The target is a SnoaL-like domain-containing protein.

Target sequence: MSPKEIIEQFVEAFNKADYNSLANLYATDAINHQVAEGPITGRENIRKMFKLAFETADMICIVENIFEDNEWGILEWKDPLGLRGCGLFHIKRGKIAFQRGYWDKLSFLRLHNLPLPTK

Starting nanobody, numbered sequentially rather than by an antibody scheme: QLQLVESGGGLVQPGGSLRLSCEASGFTFSLYTMAWYRQAPGKQRELVAFILSSGSTKYADSVKGRFTISRDNAKNTVYLQMNSLRPEDTAIYYCAKGVYRGFGPLYVYWGKGTPVTVSS

Here is the predicted structure of the unmutated complex.
Amino acid sequence: MSPKEIIEQFVEAFNKADYNSLANLYATDAINHQVAEGPITGRENIRKMFKLAFETADMICIVENIFEDNEWGILEWKDPLGLRGCGLFHIKRGKIAFQRGYWDKLSFLRLHNLPLPTK
Amino acid sequence: QLQLVESGGGLVQPGGSLRLSCEASGFTFSLYTMAWYRQAPGKQRELVAFILSSGSTKYADSVKGRFTISRDNAKNTVYLQMNSLRPEDTAIYYCAKGVYRGFGPLYVYWGKGTPVTVSS
């Protein structure tokens, strides 16, 4: 499957809150690195993270653009509150081997009335 | 100015009950999942219970059947009713606001905590 096709499946599973199908898109030793937070390594740790997230919030990914270049895909997204982000996906052997996400932490904190970190 | 202020902790005998309260301000309370976490001495902070904006609840296995989380949106308050308390429930209890961020881990904003001691 192409990087774009994998990203489309990622978004579909995410929007169904199907954390098992979502986790199975990742390689066993995959890295999900949201730059504002830090990396999570391993399919099972990623599964646990998505399971908790879907149990505690209604989450929707709205696709703005999907680009691909060889083994890499790029998802530009927004959520219903207007937070925007961009994710890079490196696909190896039909699985997400590496994911790096860029989204603005200051915008996130302000959208949710959260205090700015002091340190 | 987001604030979460816990109260209702204290010293209680095994088998006793306590009701924790958390008053929230500085955000639209009714739109957010609220939670209780706890941290025993020398242990990691752990989830006790969630209550979603819809009113749906989830509990850690260790407290099911003994603890009840509830919310009053008119008072911007979340509660934890703790019954049949055991010494292993001894911890600082934290009110929390959970917020999802990107495709990463849940962000949790913590209150100051209220201590609960269960001792014979």

Every verdict on binding here rests on a predicted interface: structures and outcomes alike are computed, not measured.

## Step 1: Y100L

With Y100L, in the binder's CDR3, predicted affinity falls below that of the starting design, which remains the baseline. Tyr100 lies against the target's Phe14, Ala53 and Met59. Leucine is also hydrophobic, but the mutant cannot be placed reliably on the target, suggesting that hydrophobicity alone is not enough here.

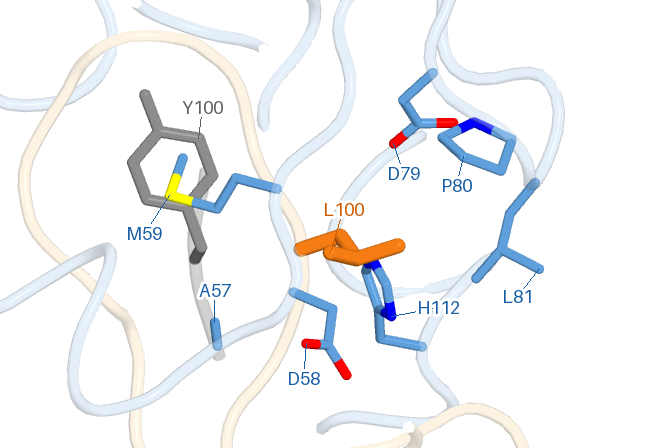
Y100L, with the old side chain in gray, the new one in orange and target residues, including Ala57, Asp58 and Met59, in blue. Throughout, dashed lines are the polar contacts of just the one model drawn; only those that persist from model to model count as bonds in the text.

## Step 2: T33N

The CDR1 mutation T33N is disfavored by the calculation. Thr33 rests against the target's Thr56 and hydrogen-bonds to its backbone. Asparagine can form hydrogen bonds too, but may fit less well than the compact, branched threonine. The mutant's pose is too uncertain to confirm this.

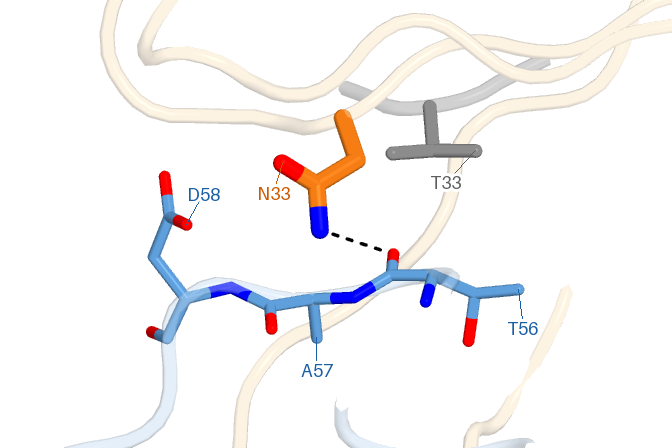
T33N beside target residues Thr56, Ala57 and Asp58.

## Step 3: G104F

G104F, in CDR3, is predicted to impair binding. Gly104 only grazes the target's Gln34 and Met49, and the phenylalanine variant has no dependable pose. Sparse contact need not mean spare room: the loop may rely on glycine's small size or backbone freedom.

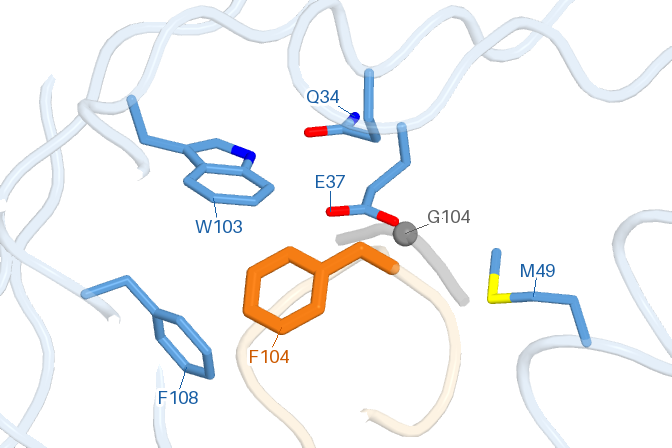
G104F with target residues Gln34, Glu37 and Met49.

## Step 4: Y100I

Predicted affinity falls with Y100I. The tyrosine's packing against target residues Phe14, Ala53 and Met59 gives way to an uncertain binding mode. As with leucine, an open aliphatic chain seems a poor substitute in this loop.

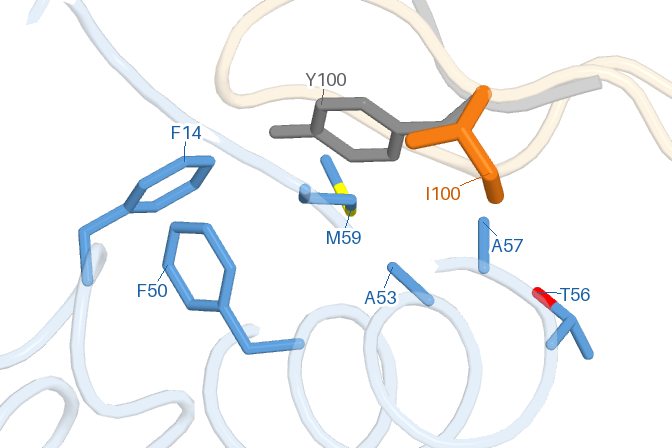
Y100I near target residues Phe14, Ala53 and Met59.

## Step 5: Y107P

The calculation strongly disfavors Y107P in CDR3. Tyr107 covers a hydrophobic patch made of the target's Phe108, Leu109 and Leu114. No trustworthy pose emerges with proline, which probably cannot span that patch and may also distort the backbone.

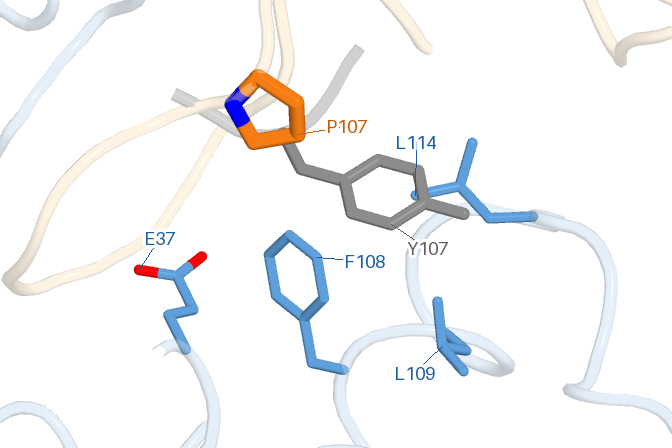
Y107P with target residues Phe108, Leu109 and Leu114.

## Step 6: R101L

R101L, also in CDR3, lowers predicted affinity. Arg101 forms a salt bridge with the target's Glu37 and lies along its Trp103 and Phe108. The leucine variant cannot be positioned with confidence. Arginine likely suits this spot because it offers both a positive charge for the acid and a long side chain for the rings.

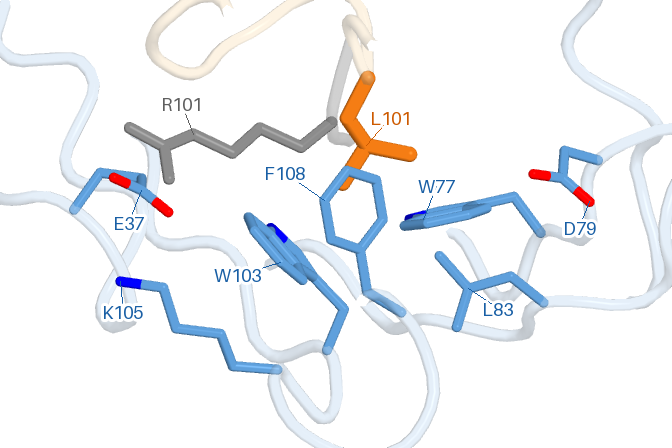
R101L among target residues Glu37, Trp103 and Phe108.

## Step 7: G102P

With G102P in CDR3, predicted affinity rises sharply, and this variant becomes the baseline. Gly102 hardly reaches the target's Trp77 and Trp103, whereas proline nestles against both, along with Leu83 and Phe108. Its ring probably fills a hydrophobic hollow while stiffening the loop. The gain comes even though the binder's Phe103 loses contact with target Leu75, and its Pro105 with target Glu37.

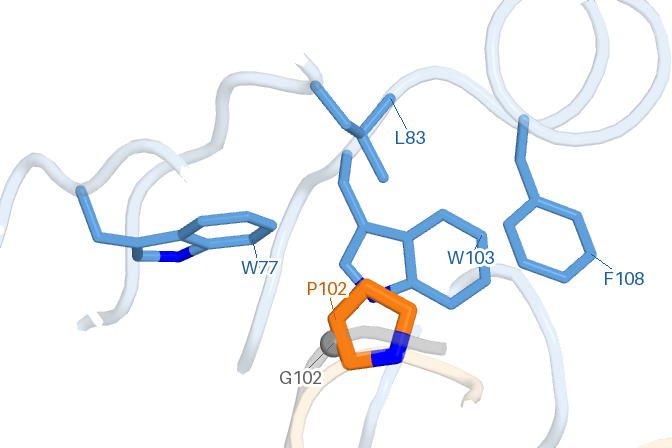
G102P with target residues Trp77, Leu83, Trp103 and Phe108.

## Step 8: T33H

T33H is predicted to impair binding relative to the new baseline. Histidine keeps the hydrogen bond to the backbone of target Thr56 but leans on Ala57 instead, and the binder's Leu106 also leaves Thr56. Together with T33N, this suggests that threonine's shape matters as well as its ability to hydrogen-bond.

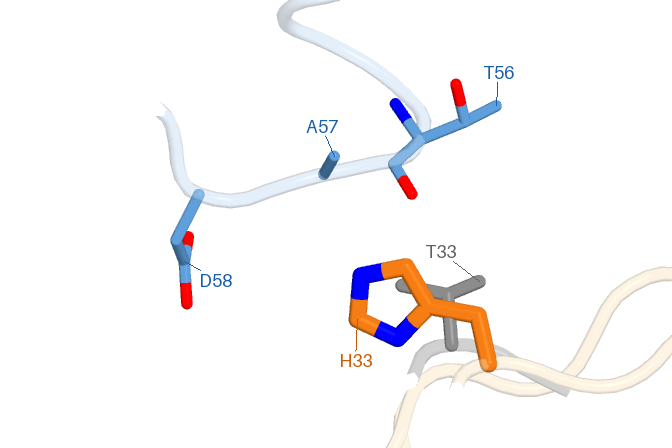
T33H beside target residues Thr56, Ala57 and Asp58.

## Step 9: P102H

Predicted affinity falls steeply with P102H. Histidine still meets the target's Trp77, but trades Leu83, Trp103 and Phe108 for Phe14, Cys61 and Asp79. These new neighbors apparently cannot make up for proline's nonpolar fit and backbone restraint.

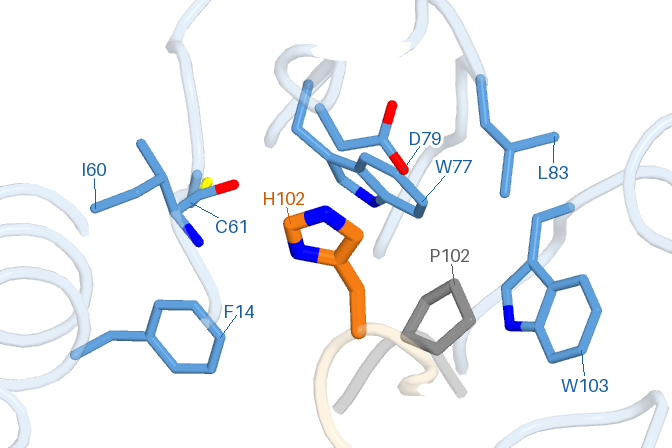
P102H among target residues Phe14, Cys61, Trp77 and Asp79.

## Step 10: F27N

The CDR1 mutation F27N is heavily disfavored by the calculation. Phe27 sits against the target's Asn113, while asparagine makes no lasting contact. A hydrogen bond appears between binder Ser53 and target Asp58 without rescuing the design. The penalty is large for the contact lost, so the ring may also support CDR1's own fold.

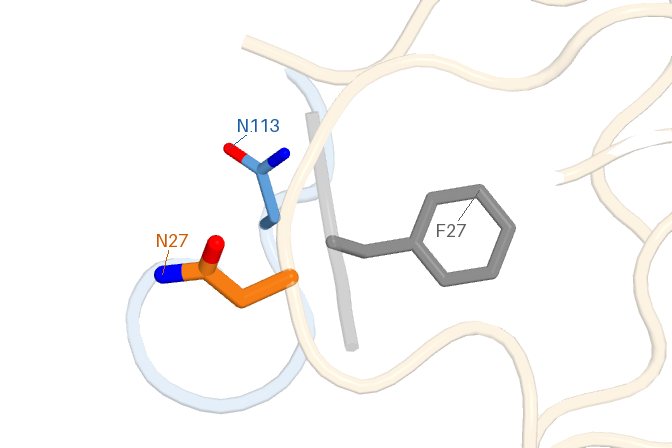
F27N with target residue Asn113.

## Step 11: P102K

P102K is predicted to impair binding severely. Lysine retains the target's Trp77 and Trp103 and hydrogen-bonds to the backbone of its Ile60, but gives up Leu83 and Phe108. The binder's Pro105 also parts from target Met49. A flexible, charged chain is probably costly in a hollow that suits proline.

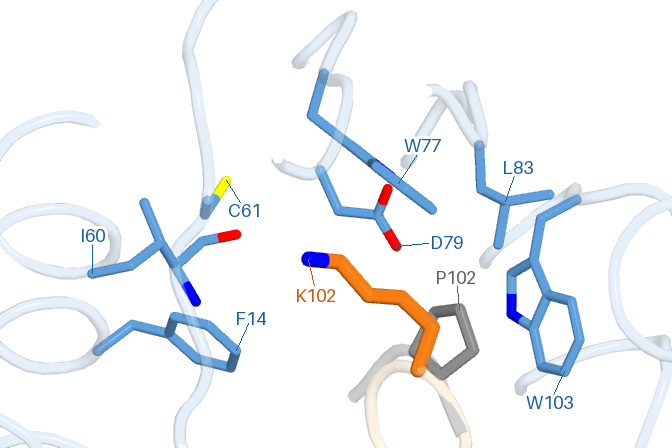
P102K with target residues Ile60, Trp77 and Trp103.

## Step 12: Y100P

The calculation favors Y100P, which joins G102P in the baseline. Before the change, Tyr100 touches the target's Phe14 and Met59; proline keeps Met59 and exchanges Phe14 for Ala57. Since leucine and isoleucine fare poorly here, the benefit may come from backbone shape. Those mutations precede G102P, however, so the comparison is imperfect.

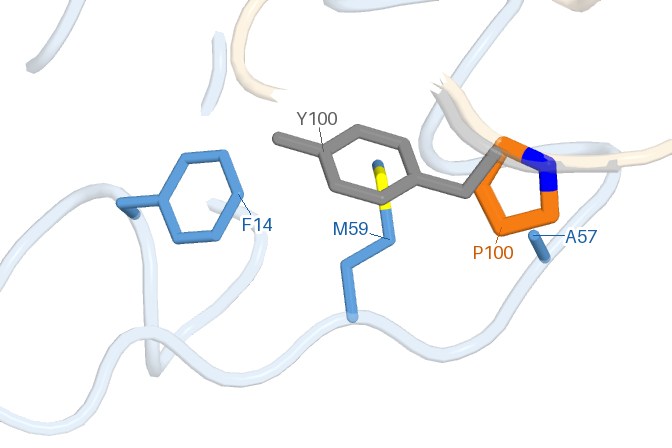
Y100P near target residues Phe14, Ala57 and Met59.

## Step 13: F103R

F103R, in CDR3, brings a large fall in predicted affinity. Phe103 occupies a pocket lined by the target's Phe10, Phe14, Phe50, Cys61 and Trp77, with its backbone hydrogen-bonded to Asn32. Arginine instead lies against target Glu37, Gly38, Ile40 and Met49, bonding to the backbone from Glu37 to Pro39.

Elsewhere, CDR2 gains contacts with target Ala57 and Asp58, and binder Pro105 loses target Met49. The nonpolar pocket likely excludes the charge, shifting the pose.

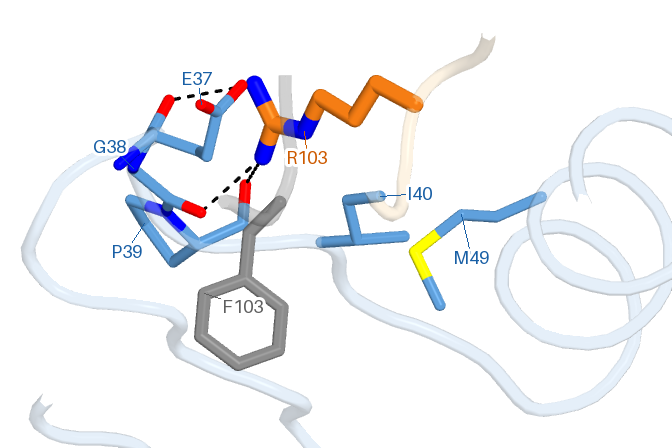
F103R, with the old binder laid onto the new pose, beside target residues Glu37, Gly38, Pro39, Ile40 and Met49.

## Step 14: S56R

Predicted affinity is essentially unchanged by S56R in CDR2, so the baseline keeps serine. Ser56 has no stable partner on the target. Arginine forms a salt bridge with target Asp58, and binder Leu52 picks up target Ala57. The charge pair may only repay the cost of shedding water and ordering a long side chain.

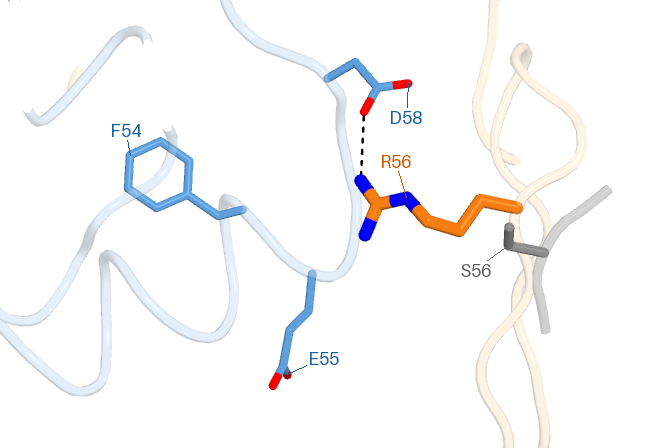
S56R with target residues Phe54, Glu55 and Asp58.

## Step 15: G98L

G98L, in CDR3, is predicted to improve binding and is carried forward. Gly98 makes no persistent target contact, whereas leucine reaches the target's Thr56. The binder's Leu52 leaves that threonine, and its Leu106 now meets the target's own Leu52. The added side chain plausibly tightens nonpolar packing along this target helix.

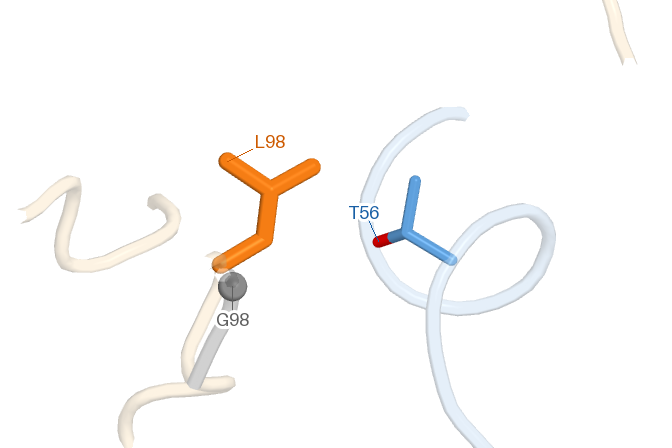
G98L beside target residue Thr56.

## Step 16: K97T

With K97T, at the base of CDR3, predicted affinity falls. Lys97 hydrogen-bonds to the backbone of target His112 and lies against Leu114. Threonine holds neither, presumably because it is too short. The binder's Leu2 and Phe27 also lose their respective contacts with target Leu114 and Asn113, suggesting that this whole edge loosens.

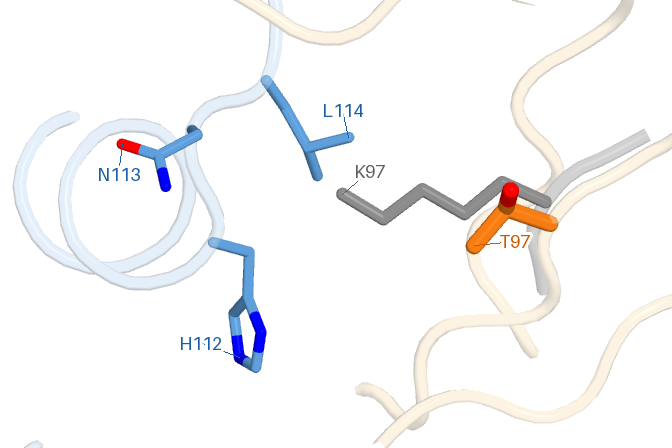
K97T with target residues His112, Asn113 and Leu114.

## Step 17: F103Y

The calculation rates F103Y about level with the baseline, and phenylalanine stays. Both rings contact the target's Phe10, Phe14, Cys61 and Trp77, and the hydrogen bond from the binder's backbone to target Asn32 persists. The pocket seems to tolerate the hydroxyl without rewarding it.

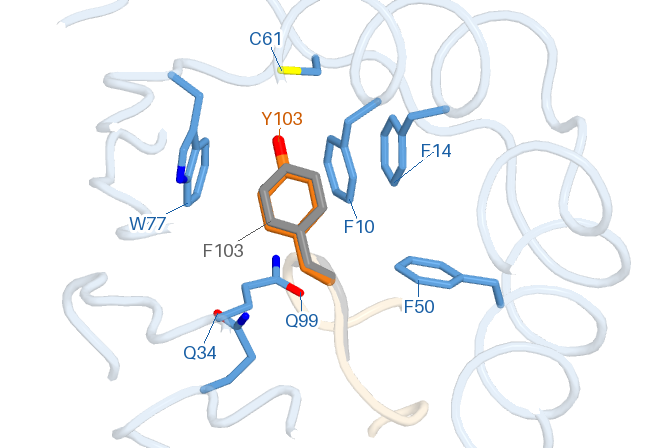
F103Y among target residues Phe10, Phe14, Cys61 and Trp77.

## Step 18: F27T

F27T is disfavored by the calculation. Threonine merely brushes target Asn113, where phenylalanine packs against it. At target Leu114, the binder's Tyr109 gains contact while its Leu2 loses it. As with asparagine, a small polar residue seems unable to replace the ring.

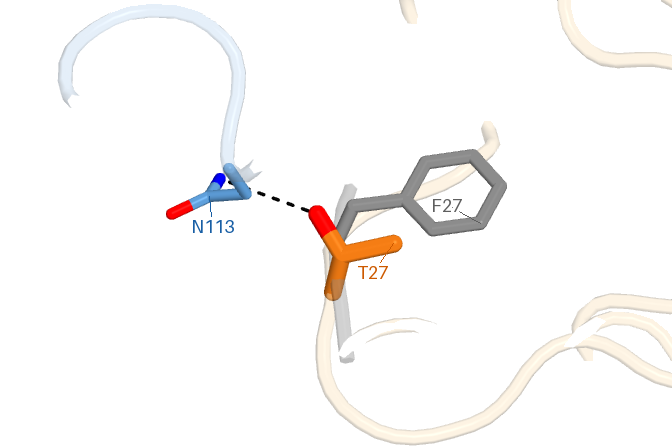
F27T beside target residue Asn113.

## The resulting design

The best design in the series carries G98L, Y100P and G102P. Its predicted binding is far better than that of the starting nanobody, and its interface is modelled with confidence.

Final sequence: QLQLVESGGGLVQPGGSLRLSCEASGFTFSLYTMAWYRQAPGKQRELVAFILSSGSTKYADSVKGRFTISRDNAKNTVYLQMNSLRPEDTAIYYCAKLVPRPFGPLYVYWGKGTPVTVSS

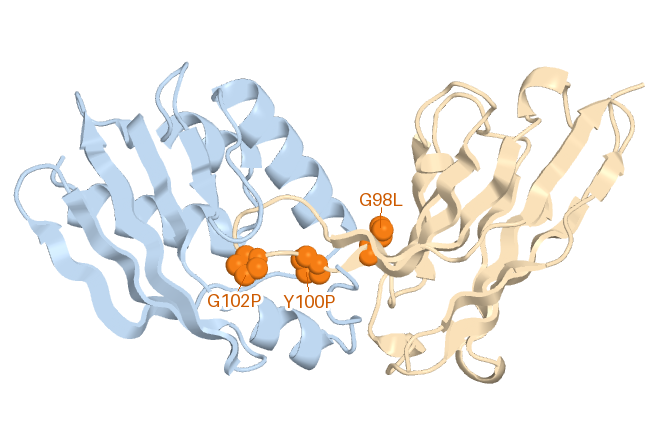
The whole final complex, with the target in pale blue, the binder in pale orange and the side chains changed by G98L, Y100P and G102P as orange spheres.

Against this target, the predictions favor a CDR3 that fits nonpolar rings into an aromatic pocket. Binder position 102 does best with proline against target Trp77, Leu83, Trp103 and Phe108. Position 103 calls for phenylalanine or tyrosine beside target Phe10, Phe14 and Trp77. With Pro102 present, proline is also favored at 100, next to target Ala57 and Met59.

Around that core, the calculation prefers arginine at binder position 101 for target Glu37, and threonine at 33 and leucine at 98 for target Thr56. The target stretch from Phe108 to Leu114 is best served by aromatic rings at binder positions 27 and 107 and by the long reach of Lys97.

The predictions argue against histidine or lysine at 102, arginine at 103, a bulky ring at 104, proline at 107 and small polar residues at 27 or 97. A new hydrogen bond or salt bridge is not by itself a sign of progress: the predicted gains here all come from nonpolar side chains at positions where their shape appears to fit.